Scientist: The target is the molybdopterin synthase sulfur carrier subunit from Pucciniales.

Target sequence: MASDSLVTILLFASARSSVPGEPTSIKLQLPNVTPQSLISVRMVREALEGHARVSGWNTFPDILRRSAFAVDDQMIPIDQEAHAKVELENVLAVIPPVSGG

Starting nanobody, numbered sequentially along the chain: QVQLVESGGGLVQPGGSLRLSCAASGFTDSDDDSGWFRQDPGKEREFVAALSWSGGGTAYADSVKGRFTISRDNAKNTLYLQMNNPKPEDTAVYYCARDETDKEQNIWEVILYWGQGTQVTVSS

Modelled complex:
């Protein structure tokens, strides 16, 4: 049960460096998810932000809000995240924006 | 089985005070990071306050700094939010959250648990 609810999220660039300890990835467990529950990218974003906030990461939440998610290397527009389905075998990535120029 | 149960919500007058509690059970670590969030219907859940064991202190959203205080009683495994001088815009369902993270090596396993929420209504 516990291992079946972990979503893998890769961290790159400023998304990784803004986390104290700079993990390469986070396996995020979504509590209260059943086998019949639908998992969306929006749910993953909200859980990851929640974790960052309770952990006191001062920079990561701002980076996350400006970042897009990819699911198995497919970029997900932020306005479609509520409907973008996530399977537990998928690998997500936080893709921070490239600053100008 | 882990559980977070919020209590202490209700109706409060502007300028009054209210204390929310979040009782935790079933957790194996006593020093997990935790915090409070709130949500209006139809809006995104917003951060209110955090008590970070690993980050060494407290953090607050700008909108509540100086008015709300987060604290924890480790003996009771209970997280508190003291709401002083509440304003009508503080009306929301308040949720506690508790993090369990295994930080071995470069791959972290993160579990964020949520309570069921408690309604706070600040009358005008």
């Amino acid at each position: 049960m516990a291992s079946d609810s972990l979503v893998t999220i890769l961290l790159f660039a400023s998304a990784r460096s803004s986390v104290p300890g700079e993990p390469t990835s986070i396996k995020l467990q979504l509590p209260n998810v059943t086998p019949q529950s639908l998992i969306s990218v929006r749910m993953v974003r909200e859980a990851l932000e929640g974790h960052a906030r309770v952990s006191g990461w001062n920079t990561f939440p701002d980076i996350l809000r400006r970042s897009a998610f990819a699911v198995d290397d497919q970029m997900i527009p932020i306005d479609q995240e509520a409907h973008a389905k996530v399977e537990l075998e998928n690998v997500l990535a936080v893709i921070p924006p490239v600053s100008g120029g | 089985q882990v559980q977070l149960v919020e209590s202490g919500g209700g109706l409060v007058q502007p300028g009054g005070s209210l204390r929310l509690s979040c009782a935790a059970s079933g957790f194996t670590d006593s020093d997990d990071d935790s915090g409070w969030f709130r949500q209006d219907p139809g809006k995104e859940r917003e951060f209110v306050a955090a008590l970070s064991w690993s980050g060494g202190g407290t953090a607050y959203a700008d909108s509540v700094k100086g008015r709300f205080t987060i604290s924890r009683d480790n003996a009771k495994n209970t997280l508190y939010l003291q709401m002083n001088n509440p304003k009508p815009e503080d009306t929301a369902v308040y949720y506690c959250a508790r993090d369990e993270t295994d930080k071995e090596q470069n791959i972290w396993e993160v579990i964020l648990y949520w309570g069921q929420g408690t309604q706070v209504t600040v009358s005008s």

All structures and effects here are computed, not measured, and each outcome comes from comparing predicted interfaces.

What does L112V do in the nanobody's CDR3?

Colleague: Predicted binding is much weaker, so the starting design remains the current lead. Leu112 rests against Gly50 and His51 on the target's helix. With valine, the model cannot place the nanobody reliably. The shorter side chain may lose that reach to the helix, with nothing in this design to compensate.

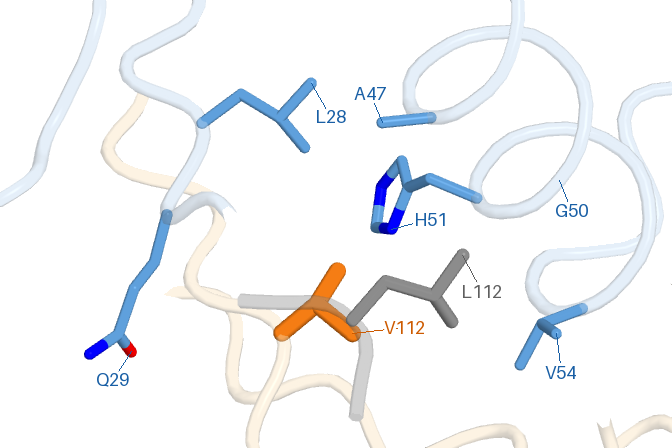
L112V near target Gly50 and His51, with the old side chain gray, the new one orange and target residues blue. Throughout, dashed lines are the polar contacts of just the one model drawn; the text counts only contacts that most of the models share.

Scientist: What about S34I+S52Y+W108T, spread over all three CDRs?

Colleague: This variant is predicted to bind more weakly. The pose shifts, and binder Tyr52 hydrogen-bonds to the backbone of target Arg53, whereas Ser52 bonded to that of Ser55. Position 34 only grazes target Val54 either way. Thr108 still pairs with the target's strand but lacks the tryptophan's contacts with Val19, Gly21, Pro23 and Trp57. Binder Asp99 and Asn106 also lose hydrogen bonds, despite some new packing elsewhere. No single edit can be blamed.

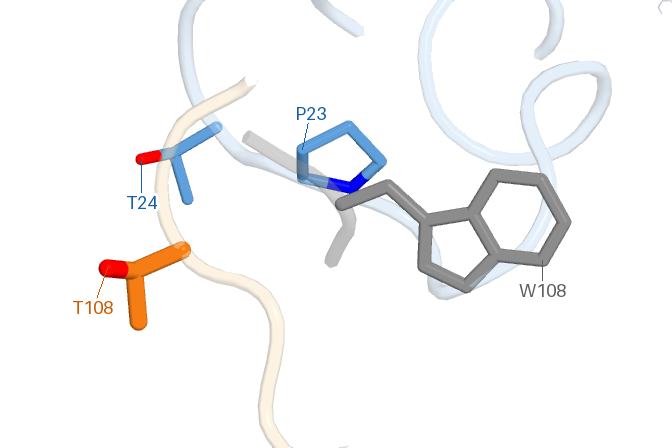
W108T near target Pro23 and Thr24, with the earlier binder overlaid on the variant's pose.

Scientist: How does D33I fare in CDR1?

Colleague: It is far less likely to bind, by the model. Asp33 lies against target Val54 and Ser55, at the end of the helix, and isoleucine yields no dependable complex. This spot may prefer a small polar group to a branched hydrocarbon.

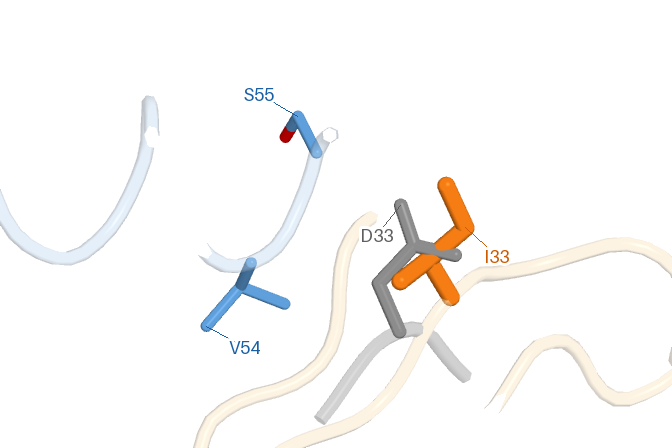
D33I beside target Val54 and Ser55.

Scientist: And S52E in CDR2?

Colleague: Predicted binding is reduced. Ser52 hydrogen-bonds to the backbone of target Ser55, while the glutamate variant has no well-defined placement. Glutamate is longer and cannot donate a hydrogen bond as a hydroxyl can, which may explain the loss.

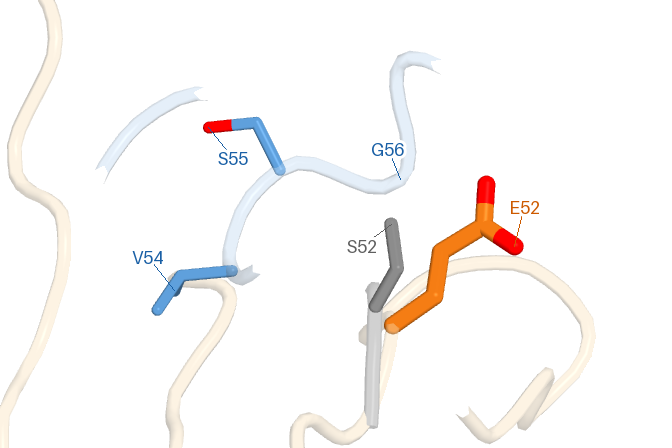
S52E near target Val54, Ser55 and Gly56.

Scientist: What does D33F give?

Colleague: Much weaker predicted binding. Where aspartate met target Val54 and Ser55, the aromatic ring leaves the docking uncertain. As with isoleucine, a larger nonpolar side chain seems a poor substitute here.

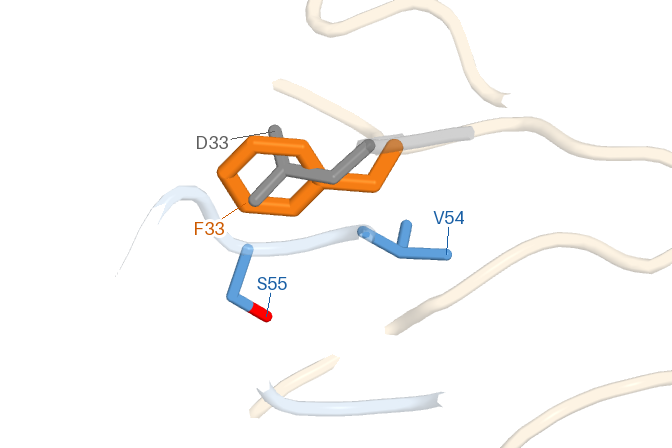
D33F next to target Val54 and Ser55.

Scientist: What happens with D99T in CDR3?

Colleague: It is predicted to bind much more tightly and becomes the current lead. Asp99 offered only a hydrogen bond to target His51. Thr99 keeps that bond and also nestles against His51 and Val54. Nearby, binder Ile111 gains contact with target Pro31, and Leu112 with Ala47. Threonine probably suits this partly nonpolar patch because it carries both a hydroxyl and a methyl group, with no charge to bury.

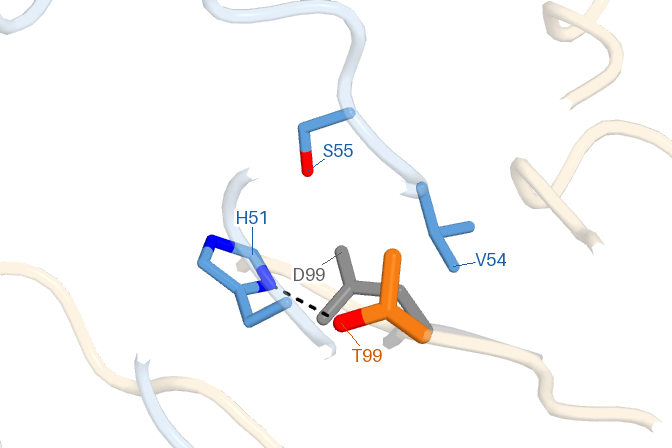
D99T with target His51, Val54 and Ser55.

Scientist: With Thr99 in place, what about D33V+I107Y+Y113V?

Colleague: Predicted binding drops sharply. In the current lead, Asp33 meets the target's helix, Ile107 lies along target Lys27, and Tyr113 covers target Pro31. The variant has no trustworthy pose, so the edits cannot be separated, though earlier results make position 33 a suspect.

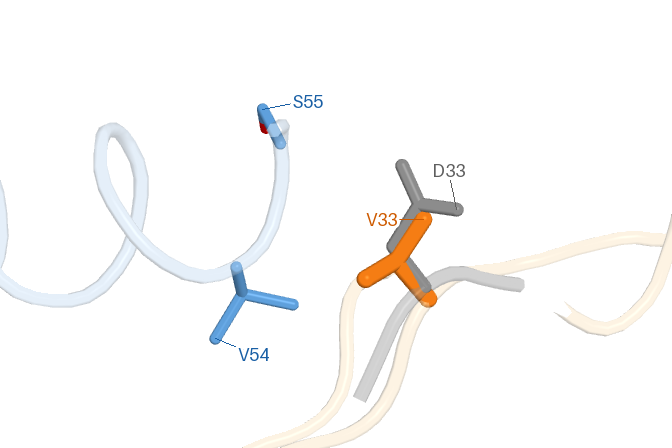
D33V alongside target Val54 and Ser55.

Scientist: And I111V+L112V+Y113W, all in CDR3?

Colleague: Predicted binding is stronger, and this is now the current lead. Val111 keeps the isoleucine's contacts with target Gln29 and Pro31. Val112 gives up Gly50 but retains Ala47 and gains a backbone hydrogen bond with Gln29. Trp113 extends the tyrosine's contact from Pro31 to Asn32, and binder Thr101 picks up a hydrogen bond to target His51.

Valine favors an extended backbone, which may help pairing with the target's strand, but the credit belongs to the set. L112V alone was very costly in the starting design, so its effect appears to depend on its surroundings.

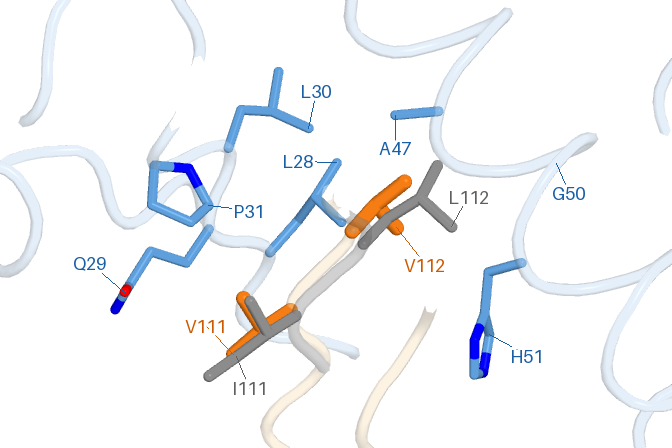
L112V and I111V among target Gln29, Pro31, Ala47 and Gly50.

Scientist: What does W108S do to that design?

Colleague: It makes binding far less likely, by the model. Trp108 contacts target Val19, Gly21, Pro23 and Trp57 while its backbone pairs with Ser25 and Lys27. With serine, no convincing complex emerges. Serine could make the same backbone bonds, so the large ring probably supplies the anchoring, which also fits the earlier variant containing Thr108.

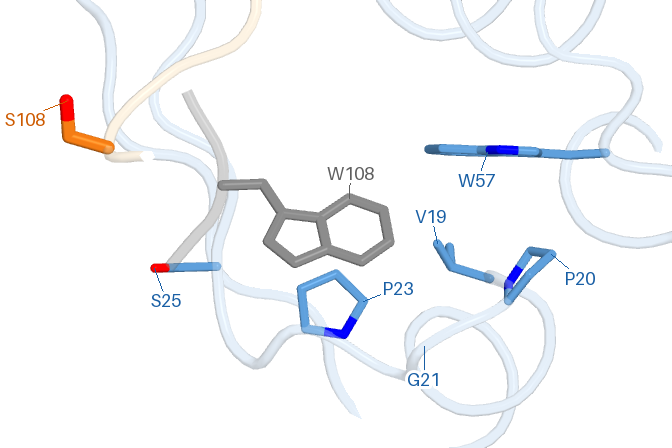
W108S overlaid on the earlier pose, near target Val19, Gly21, Pro23 and Trp57.

Scientist: How about D33A+S52G+V112S?

Colleague: The combination is predicted to bind far more weakly. In the current lead, Asp33 contacts target Val54, Ser52 just brushes it, and Val112 touches Ala47 while pairing with Gln29. The model finds no reliable arrangement for the variant. Each edit trims a side chain, so lost packing is plausible, but their shares are unknown.

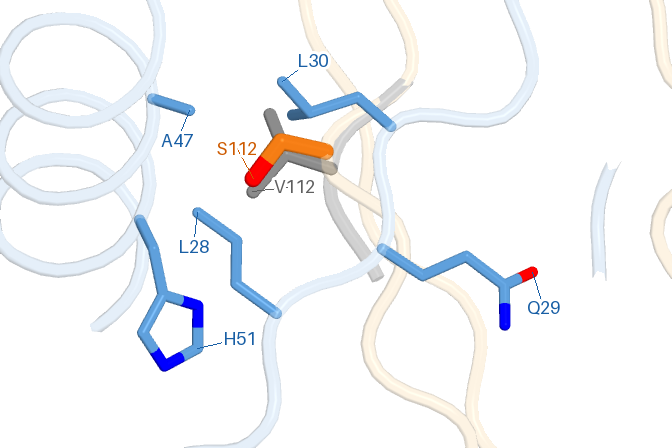
V112S overlaid on the earlier pose, near target Gln29, Leu30 and Ala47.

Scientist: What is the effect of D33R?

Colleague: Predicted binding is greatly reduced. Arginine keeps the aspartate's contact with target Val54, and adds contact with Ser55 and a hydrogen bond to its backbone. But the pose shifts: binder Phe37 loses target Arg53, Val112 loses Ala47, and binder Glu44 comes close to the like-charged target Glu46. The local gain seems to cost the wider fit.

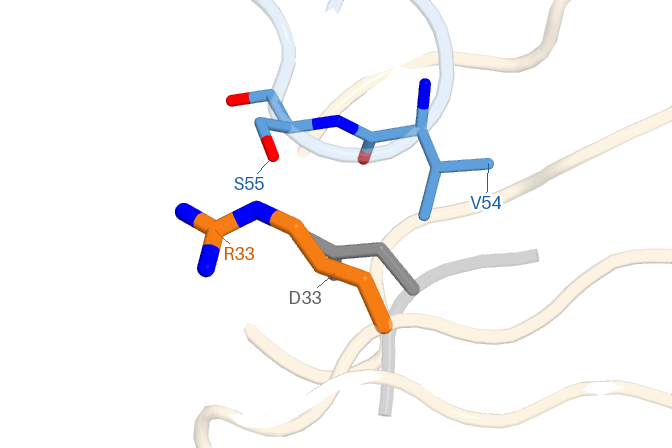
D33R beside target Val54 and Ser55.

Scientist: And T99P?

Colleague: The model rates it much less likely to bind. Thr99 hydrogen-bonds to target His51 and sits against His51 and Val54, whereas proline leaves the binding mode unresolved. Proline lacks the hydroxyl and constrains the backbone, and either could matter.

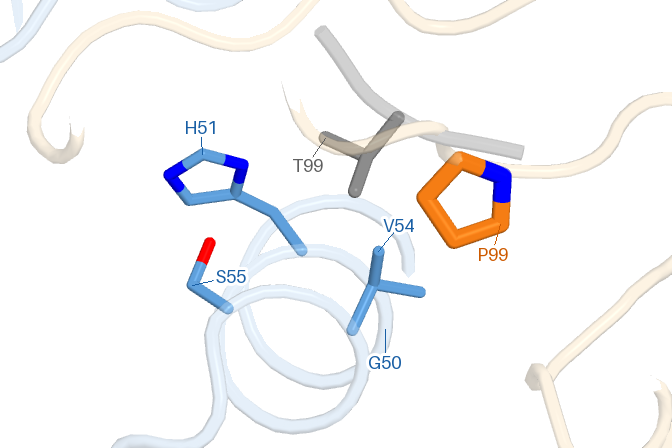
T99P facing target Gly50, His51, Val54 and Ser55.

Scientist: What about T101R, a little further along CDR3?

Colleague: Predicted binding is far weaker here. Thr101 also hydrogen-bonds to target His51, and the arginine variant has no settled position on the target. A long, charged side chain may not fit where a short hydroxyl-bearing one does.

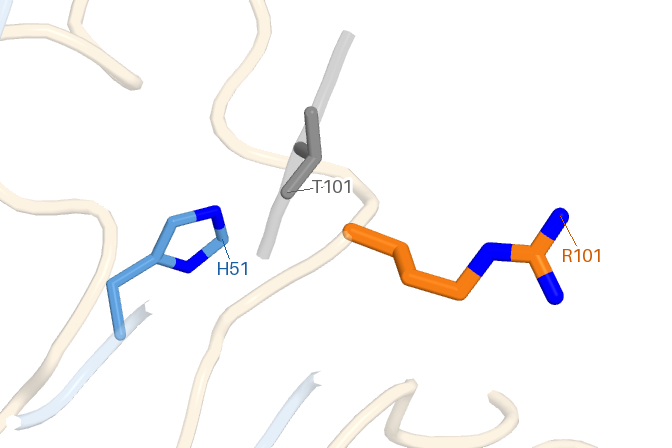
T101R overlaid on the earlier pose, beside target His51.

Scientist: How does G35K+V111Y+W113M turn out?

Colleague: It is predicted to bind much more weakly. Gly35 in CDR1 skims target Val54, Val111 contacts Gln29 and Pro31, and Trp113 spans Pro31 and Asn32. No credible pose remains after the edits. Crowding at 35 or 111, or losing the ring at 113, could each contribute.

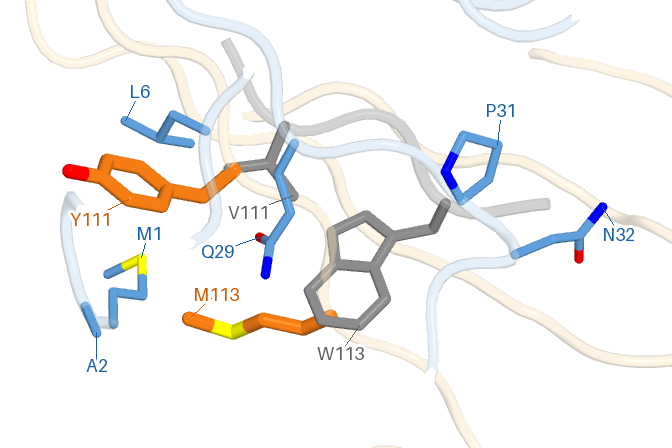
V111Y and W113M near target Gln29, Pro31 and Asn32.

Scientist: And V111Y by itself?

Colleague: That edit alone greatly reduces predicted binding. The valine's fit against target Gln29 and Pro31 gives way to an uncertain complex. Both isoleucine and valine have been accommodated here, so the position seems to suit a compact, branched side chain better than an aromatic ring.

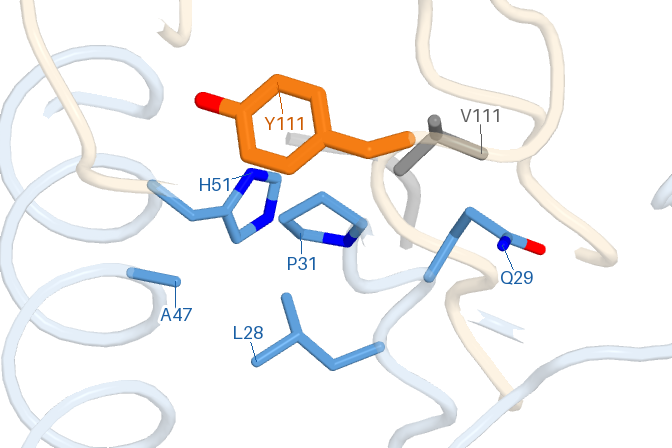
V111Y near target Leu28, Gln29 and Pro31.

Scientist: What does W113S change?

Colleague: Predicted binding becomes much weaker. Trp113 lies across target Pro31 and Asn32, but serine hardly reaches Pro31. The hydrogen bond from binder Thr101 to target His51 also disappears. Aromatic rings stack well on proline, and that surface is probably what serine lacks.

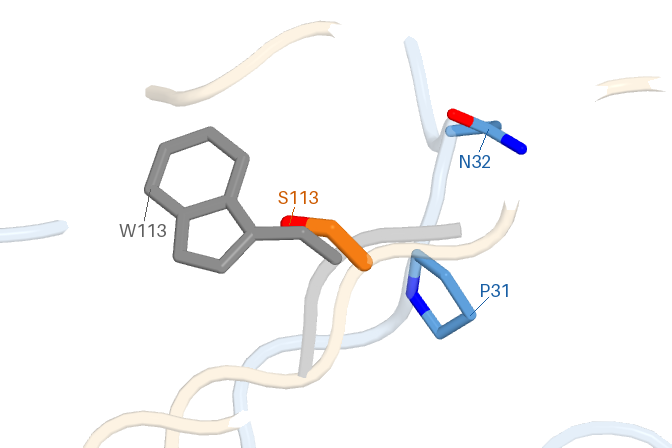
W113S with target Pro31 and Asn32.

Scientist: And A97M, at the base of CDR3?

Colleague: Predicted binding is improved, and the edit is kept. Ala97 makes no consistent contact with the target, while Met97 reaches Gly50, His51 and Val54. Its flexible, nonpolar side chain likely fills space against the helix, where glycine leaves room.

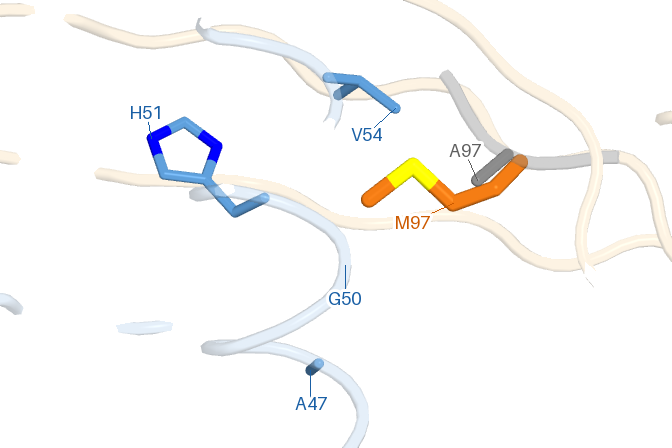
A97M facing target Ala47, Gly50, His51 and Val54.

Scientist: Which design is best overall?

Colleague: The one carrying A97M+D99T+I111V+L112V+Y113W. It is predicted to bind much more tightly than the starting nanobody, and its modelled interface is confident.

Final sequence: QVQLVESGGGLVQPGGSLRLSCAASGFTDSDDDSGWFRQDPGKEREFVAALSWSGGGTAYADSVKGRFTISRDNAKNTLYLQMNNPKPEDTAVYYCMRTETDKEQNIWEVVVWWGQGTQVTVSS

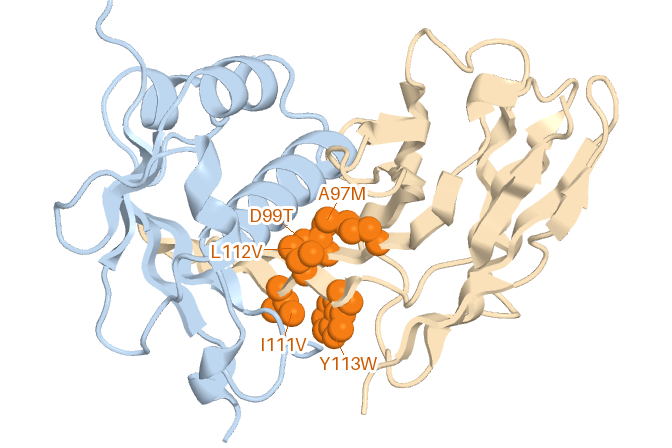
The final complex, with the target pale blue, the binder pale orange and side chains that differ from the start as orange spheres.

Scientist: So what does this target want from a binder?

Colleague: The predictions favor a CDR3 that pairs with the target's backbone from Thr24 to Gln29, through binder Asn106, Trp108, Val110 and Val112. Large aromatics suit both ends of that stretch: Trp108 against the target's loop around Pro23 and its Trp57, and Trp113 on Pro31. Between them, compact branched side chains fit at 111 and 112, though valine at 112 is favored only in the company of other edits.

On the target's helix, the predictions favor nonpolar packing around Gly50, His51 and Val54, from binder Met97 and framework Phe37, with Phe47 against Arg53. Short hydroxyl-bearing side chains at 99 and 101 supply hydrogen bonds to His51, and the small polar Asp33 and Ser52 suit the helix's end.

They argue against shrinking either tryptophan to serine, and against bulky replacements at 33, glutamate at 52, proline at 99, arginine at 101 and tyrosine at 111.